# Substitutions in a minibinder against a Halobacteriales protein

The target is a sucrose-phosphatase C-terminal domain-containing protein from Halobacteriales.

Target sequence: MPLRLALDGWDMVTPSACRAEINALHEFFVAWFDGSVPRRKLSRLERALAPEFEMVTTEGERVDHAALVDGLAESYGRTEGESFDIEVRDVEALGLFEDHAVVRYEEWQRRGEEDTGRVSMALFRGDADAPEGVVWVTLQETALEG

Starting binder: RKRRRRWSERFEKFLEKYLEGREYITLKIVQEVGARGGGANRKEARLYEALLKAQMEQFEIMIRRREKEQQ

The predicted pose of the binder on its target:
Amino acid sequence: MPLRLALDGWDMVTPSACRAEINALHEFFVAWFDGSVPRRKLSRLERALAPEFEMVTTEGERVDHAALVDGLAESYGRTEGESFDIEVRDVEALGLFEDHAVVRYEEWQRRGEEDTGRVSMALFRGDADAPEGVVWVTLQETALEG
Amino acid sequence: RKRRRRWSERFEKFLEKYLEGREYITLKIVQEVGARGGGANRKEARLYEALLKAQMEQFEIMIRRREKEQQ
């Protein structure tokens, strides 16, 4: 049983898997900030991130895997008792190569009566062990609302 | 005739960080994809072209909104 066939078949990335991961992770964030999932579910983020994950925030700050996980852990319940939601819009796979995909999408957060938006560019890698079959490798967020 | 739009100091600092972040992310993507593909082939080149196009579109969106905010 050649290892080549296994690598060839199950680590492929698809636009559909990336879309599912983007939607699922942002739904998880809403539940996490609301405090409506158990704290042990922090593993949902940990399982979705490549070990080398790194992002650049809307403020231009670089955040790595550990910092993102730690930051999420500290943010548990931060919107409990508040109106908060995240809407993902306009997911578009811009290109695919081997087991990688570049995807752009928009994230619109509503907190109370305020909407804020960002456009994101993400690099995904196929990973059969990830919650939706892909891991986040890099992410850059750009603010749409000042 | 002069340029009518001026960049605030806050916007200029943000722009510098934005461009630095974009370059950093681009280098990481090139490293990841290059390690998988082993060099310049057409599929790899198409991914880089898509990346550049997306970065230009996002940059233009950001610039237009920031210019509007400075007026």

All structures and binding changes described here are computed, not measured.

## Round 1: I25N

Introduced into the starting design, our first baseline, I25N produces a predicted loss in binding. I25, in binder helix 1, rests against target strand residues V56, T138 and Q140, whereas the variant has no reliable modelled pose. A small polar amide probably covers this patch less well than a hydrophobic side chain.

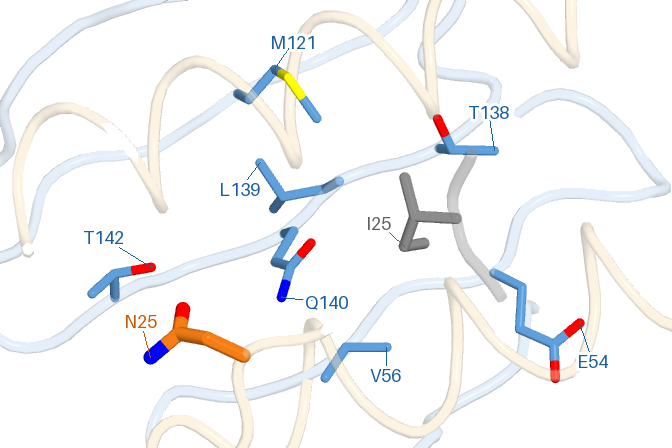
I25N overlaid on the baseline pose near target V56, T138 and Q140, with the old side chain gray, the new one orange and target residues blue. Dashes in these pictures mark polar contacts in a single prediction; the text follows the consensus of the predictions, so the two can differ.

## Round 2: E32R/E44D

The thing to know about E32R/E44D is that it weakens the predicted interaction. Binder E32 forms a salt bridge with target R125 and a hydrogen bond with target H100, while E44, in helix 2, touches target F97. The variant cannot be placed confidently. Arginine may repel R125, but either substitution could be responsible.

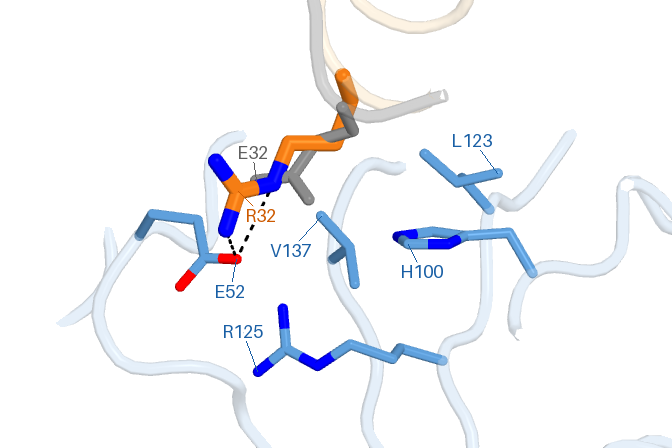
E32R beside target E52, H100 and R125.

## Round 3: K28Y

The modelled grip of the K28Y variant loosens. In helix 1, K28 pairs with target E54 and hydrogen-bonds to the backbone of target E52. The new pose is uncertain, but tyrosine lacks the positive charge that seems to suit this acidic spot.

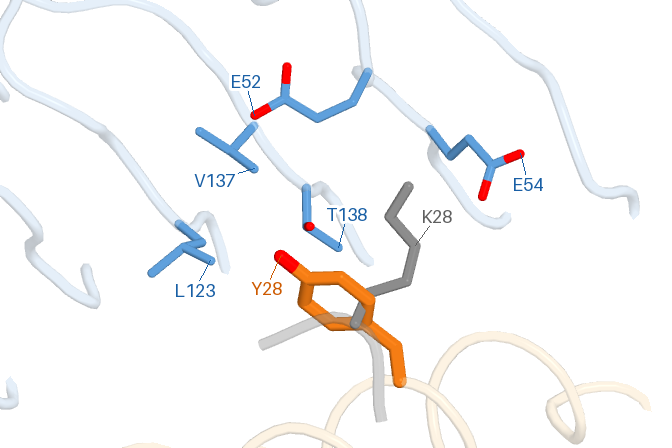
K28Y near target E52, E54 and T138.

## Round 4: Y24A/I61K

In the predictions, Y24A/I61K appears to compromise binding. Binder Y24 lies against target E54 and R62 and hydrogen-bonds to the former, while I61, in helix 2, only grazes target L144. No dependable pose emerges. Losing the ring is the likelier cause, although the substitutions are not tested separately.

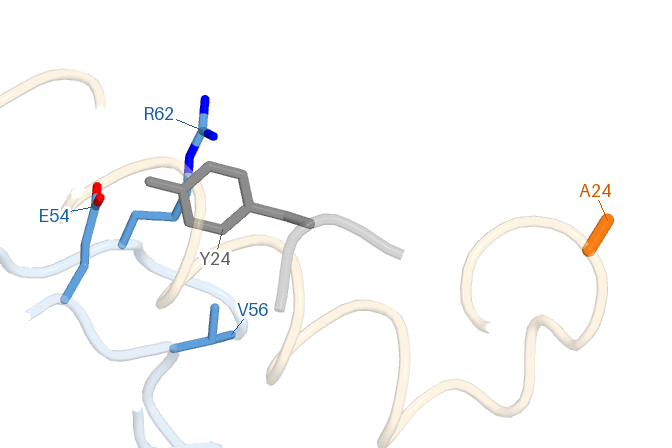
Y24A superimposed on the baseline pose, with target E54, V56 and R62.

## Round 5: E32L

Placed in the baseline, E32L produces a loss in computed binding. Leucine removes a negative charge near target E52, but cannot reproduce glutamate's bonds to target H100 and R125. Those bonds may outweigh the repulsion in this design, though there is no settled pose to check.

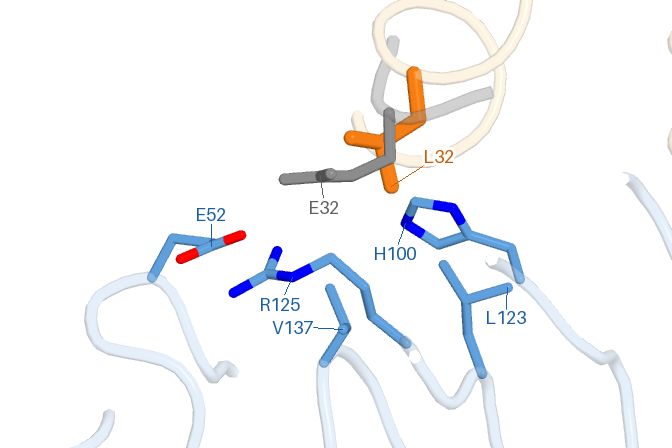
E32L among target E52, H100, L123 and R125.

## Round 6: K28E/Q55M

K28E/Q55M is expected to weaken the interaction. Reversing the charge at binder position 28 would set an acid against its former partner, target E54. Q55, in helix 2, only brushes target M121. The reversal is a plausible cause, but with two substitutions and an unresolved pose, that remains an inference.

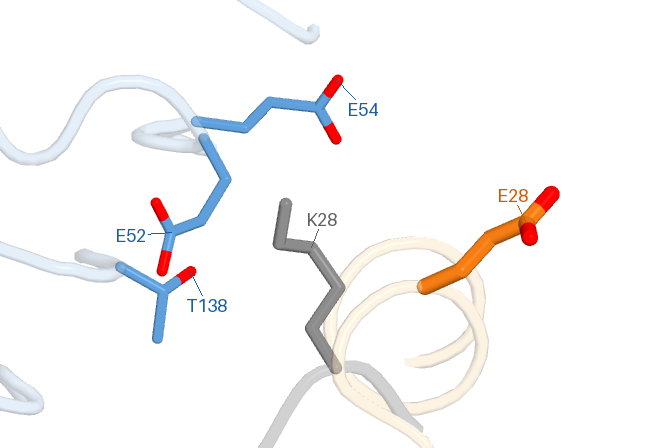
K28E with target E52, E54 and T138.

## Round 7: Y24D/R36E

The Y24D/R36E variant's hold on the target is predicted to loosen. Binder Y24 hydrogen-bonds to target E54, and R36, late in helix 1, forms a salt bridge with target D99. The variant's placement is unclear, but each new acid could be repelled by the old partner.

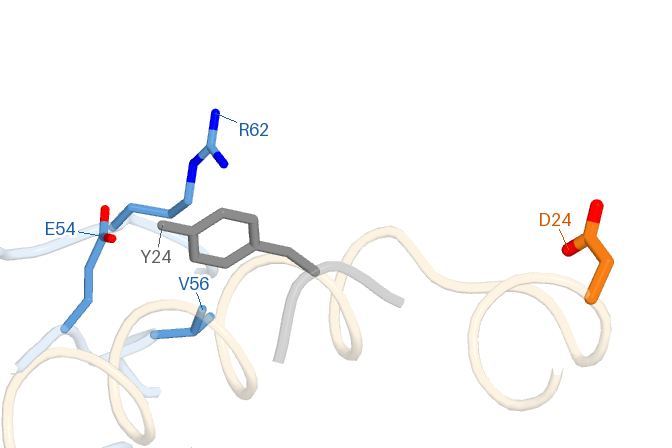
Y24D laid over the baseline pose beside target E54, V56 and R62.

## Round 8: K43D/Q55L

By the calculation, K43D/Q55L appears to impair binding. In helix 2, K43 leans on target F97 and Q55 lies at the fringe of target M121. Aspartate may be too short to reach F97, and leucine gives up a polar group. Without a trustworthy pose, the contacts cannot settle the cause.

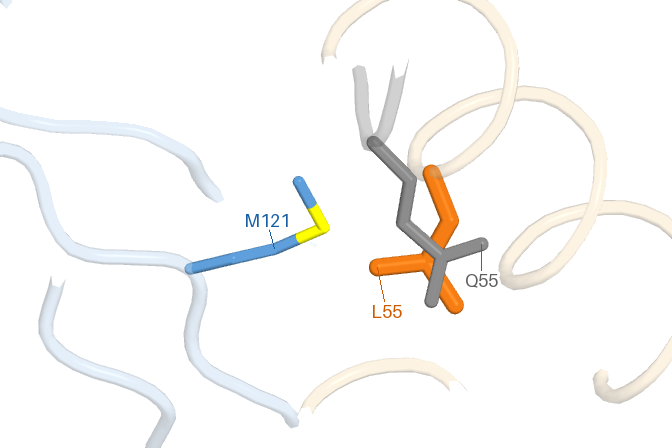
Q55L next to target M121.

## Round 9: I25F

Introduced into the still unchanged baseline, I25F produces a predicted gain in binding. F25 keeps target T138 and Q140, gives up V56, and reaches target M121, A122 and L139. Binder Y24 picks up V56, although binder K17 loses its salt bridge to target E61. Taken with I25N, this suggests that the strand surface favors a large hydrophobic group. I25F joins the baseline.

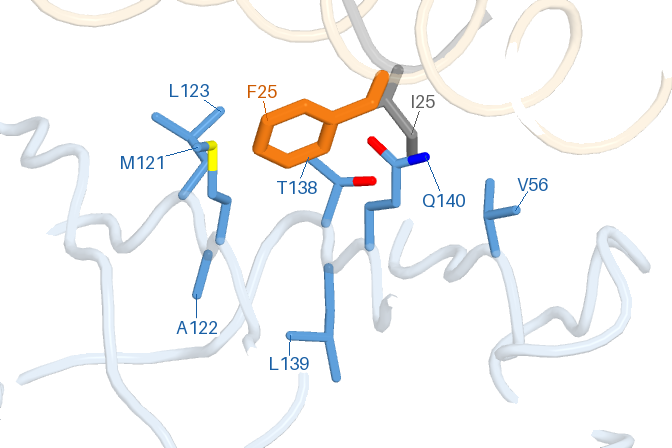
I25F among target V56, M121, A122, T138, L139 and Q140.

## Round 10: Y24W

The thing to know about Y24W is that it strengthens the modelled interaction. Tryptophan loses the hydrogen bond to target E54, yet still lies against target E54, V56 and R62 and adds M55 and T138. Binder K17 also regains its salt bridge. Broad ring coverage apparently matters more here than tyrosine's hydroxyl. Y24W is carried forward.

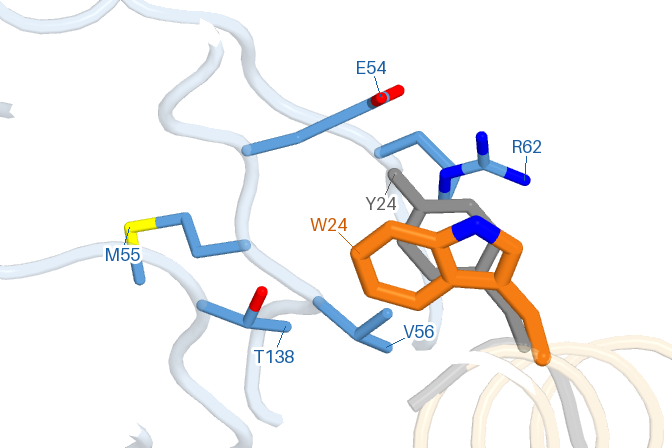
Y24W with target E54, M55, V56, R62 and T138.

## Round 11: Q55F

The predicted grip of the Q55F variant loosens sharply. In the current baseline, the once marginal binder Q55 sits against target M121 and hydrogen-bonds to target Q140. Phenylalanine cannot make that bond and may crowd the site, and no convincing pose is found. A residue's role can change as the design around it changes.

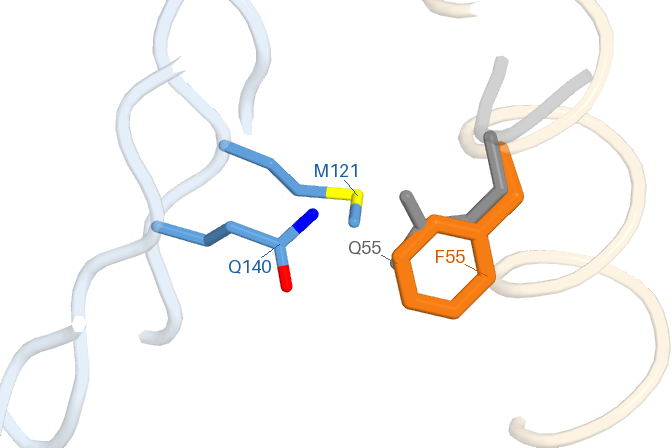
Q55F beside target M121 and Q140.

## Round 12: R36H/N41P

As modelled, R36H/N41P appears to boost binding. H36 keeps contact with target E98 and H100 and adds F97, shedding both the salt bridge to target D99 and the like-charge approach to target R125. Binder position 41 has no steady target contact before or after. Reduced repulsion may help, or proline may steady the start of helix 2. The effects cannot be separated, and both substitutions enter the baseline.

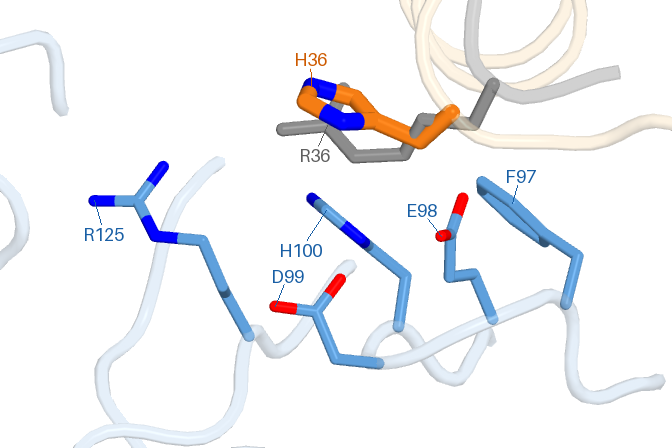
R36H near target F97, E98, D99, H100 and R125.

## Round 13: K17R

Added to the baseline, K17R produces a loss in predicted binding. This helix 1 lysine touches target G60 and E61, whereas arginine keeps only G60. Elsewhere, binder L51 and Q55 lose target M121, and Q55 loses its bond to target Q140. These losses may outweigh gains such as binder M62 meeting target T142. The baseline keeps lysine.

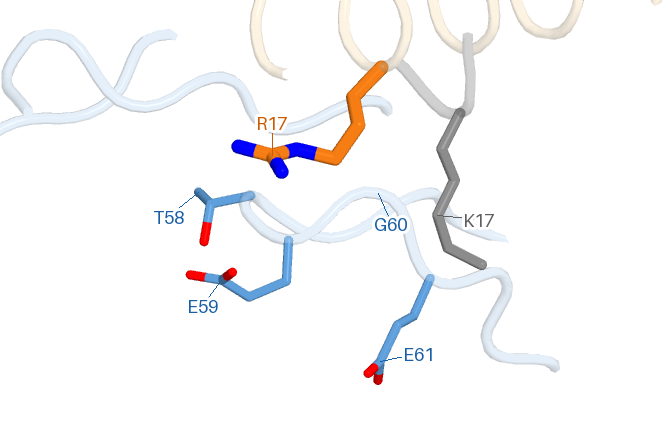
K17R alongside target E59, G60 and E61.

## Round 14: Q58V

Q58V greatly weakens the computed interaction. From helix 2, Q58 nestles against target V119, M121 and T142 and hydrogen-bonds to target Q140 and T142. The variant yields no clear pose. Valine, short and nonpolar, presumably sacrifices both reach and hydrogen bonding.

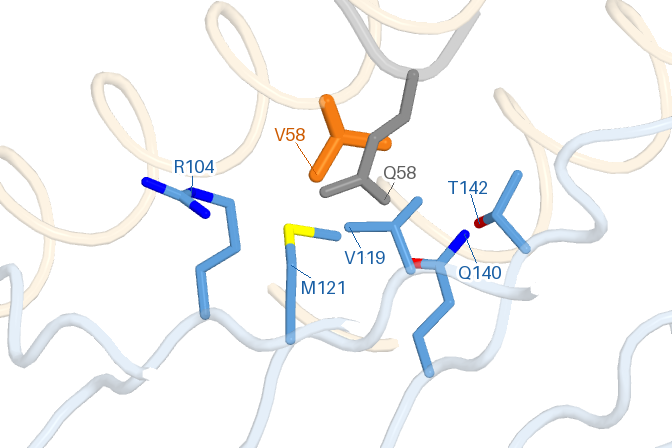
Q58V among target V119, M121, Q140 and T142.

## Round 15: F25E/E32R

The F25E/E32R variant's grip is expected to loosen markedly. Binder F25 covers target M121, T138, L139 and Q140, while binder E32 now rests on target F97 and L123. The new arrangement is uncertain. Replacing the ring with a charge is probably costly, echoing I25N, but E32R may contribute too.

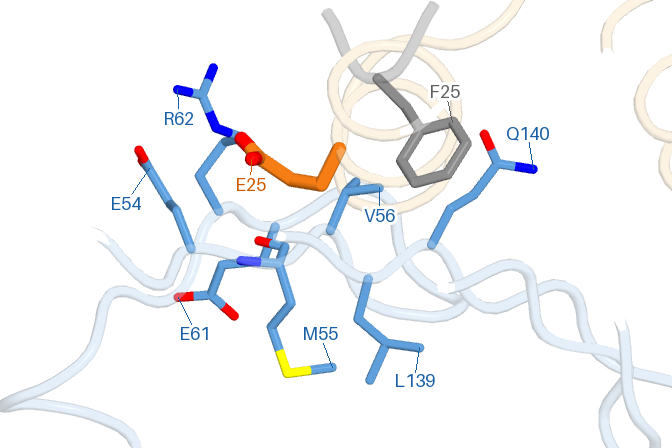
F25E mapped onto the baseline pose, with target V56, L139 and Q140.

## Round 16: K17R/Y18H

According to the predictions, K17R/Y18H appears to boost binding. Binder Y18 only skims target T142, whereas H18 lies against target E59 and G60. R17 again keeps G60 and loses target E61, but now both new residues hydrogen-bond to the E59 backbone. Binder K43 also gains a bond to the backbone of target L96.

Because K17R alone fares worse on the same baseline, Y18H makes the difference, perhaps by anchoring this end of the helix. Whether it needs arginine beside it is untested. Both are kept.

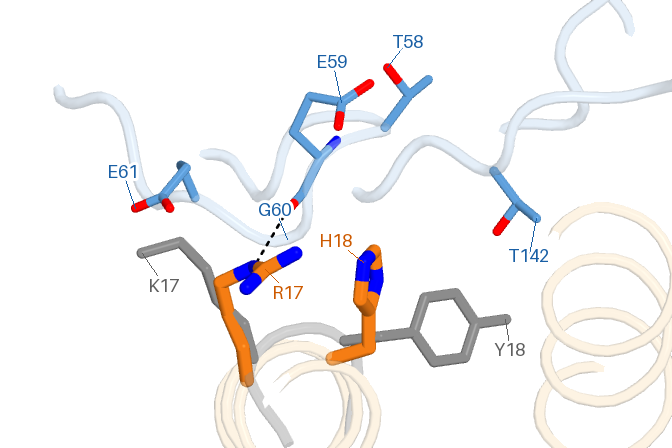
K17R/Y18H with target E59, G60, E61 and T142.

## The resulting design

The best design carries K17R/Y18H/Y24W/I25F/R36H/N41P and is predicted to bind far better than the start.

Final binder: RKRRRRWSERFEKFLERHLEGREWFTLKIVQEVGAHGGGAPRKEARLYEALLKAQMEQFEIMIRRREKEQQ

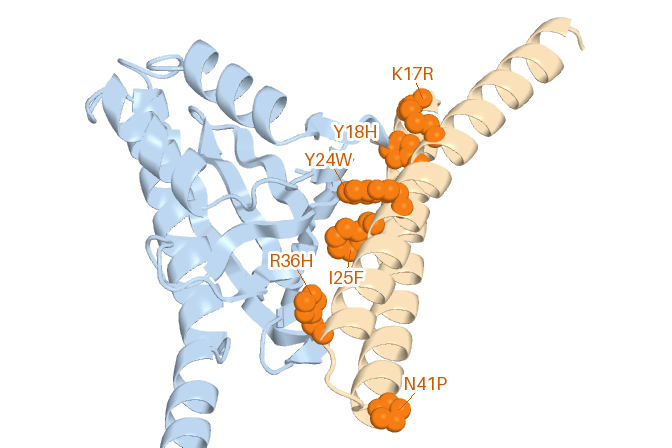
The whole final complex, with the target pale blue, the binder pale orange and side chains that differ from the start as orange spheres.

## What this target wants from a binder

The predictions favor large aromatics on the target's strands: tryptophan at binder position 24 over target E54, M55, V56 and R62, and phenylalanine at 25 against target M121 and T138 through Q140. From helix 2, they favor glutamines at 55 and 58, which combine contact with target M121 and hydrogen bonds to target Q140.

Toward the edges, they favor binder R17 together with H18, both bonding to the target's E59 backbone, and binder H36 near target H100, tested only with P41. Binder K28 and E32 are worth keeping, since every variant replacing them fares worse, although their initial salt bridges are absent from the final model.

The predictions disfavor small or acidic residues at binder positions 24 and 25, hydrophobic replacements for the two glutamines, and K17R on its own. New acids facing target E54 or D99 also look unfavorable, though that evidence comes only from paired substitutions.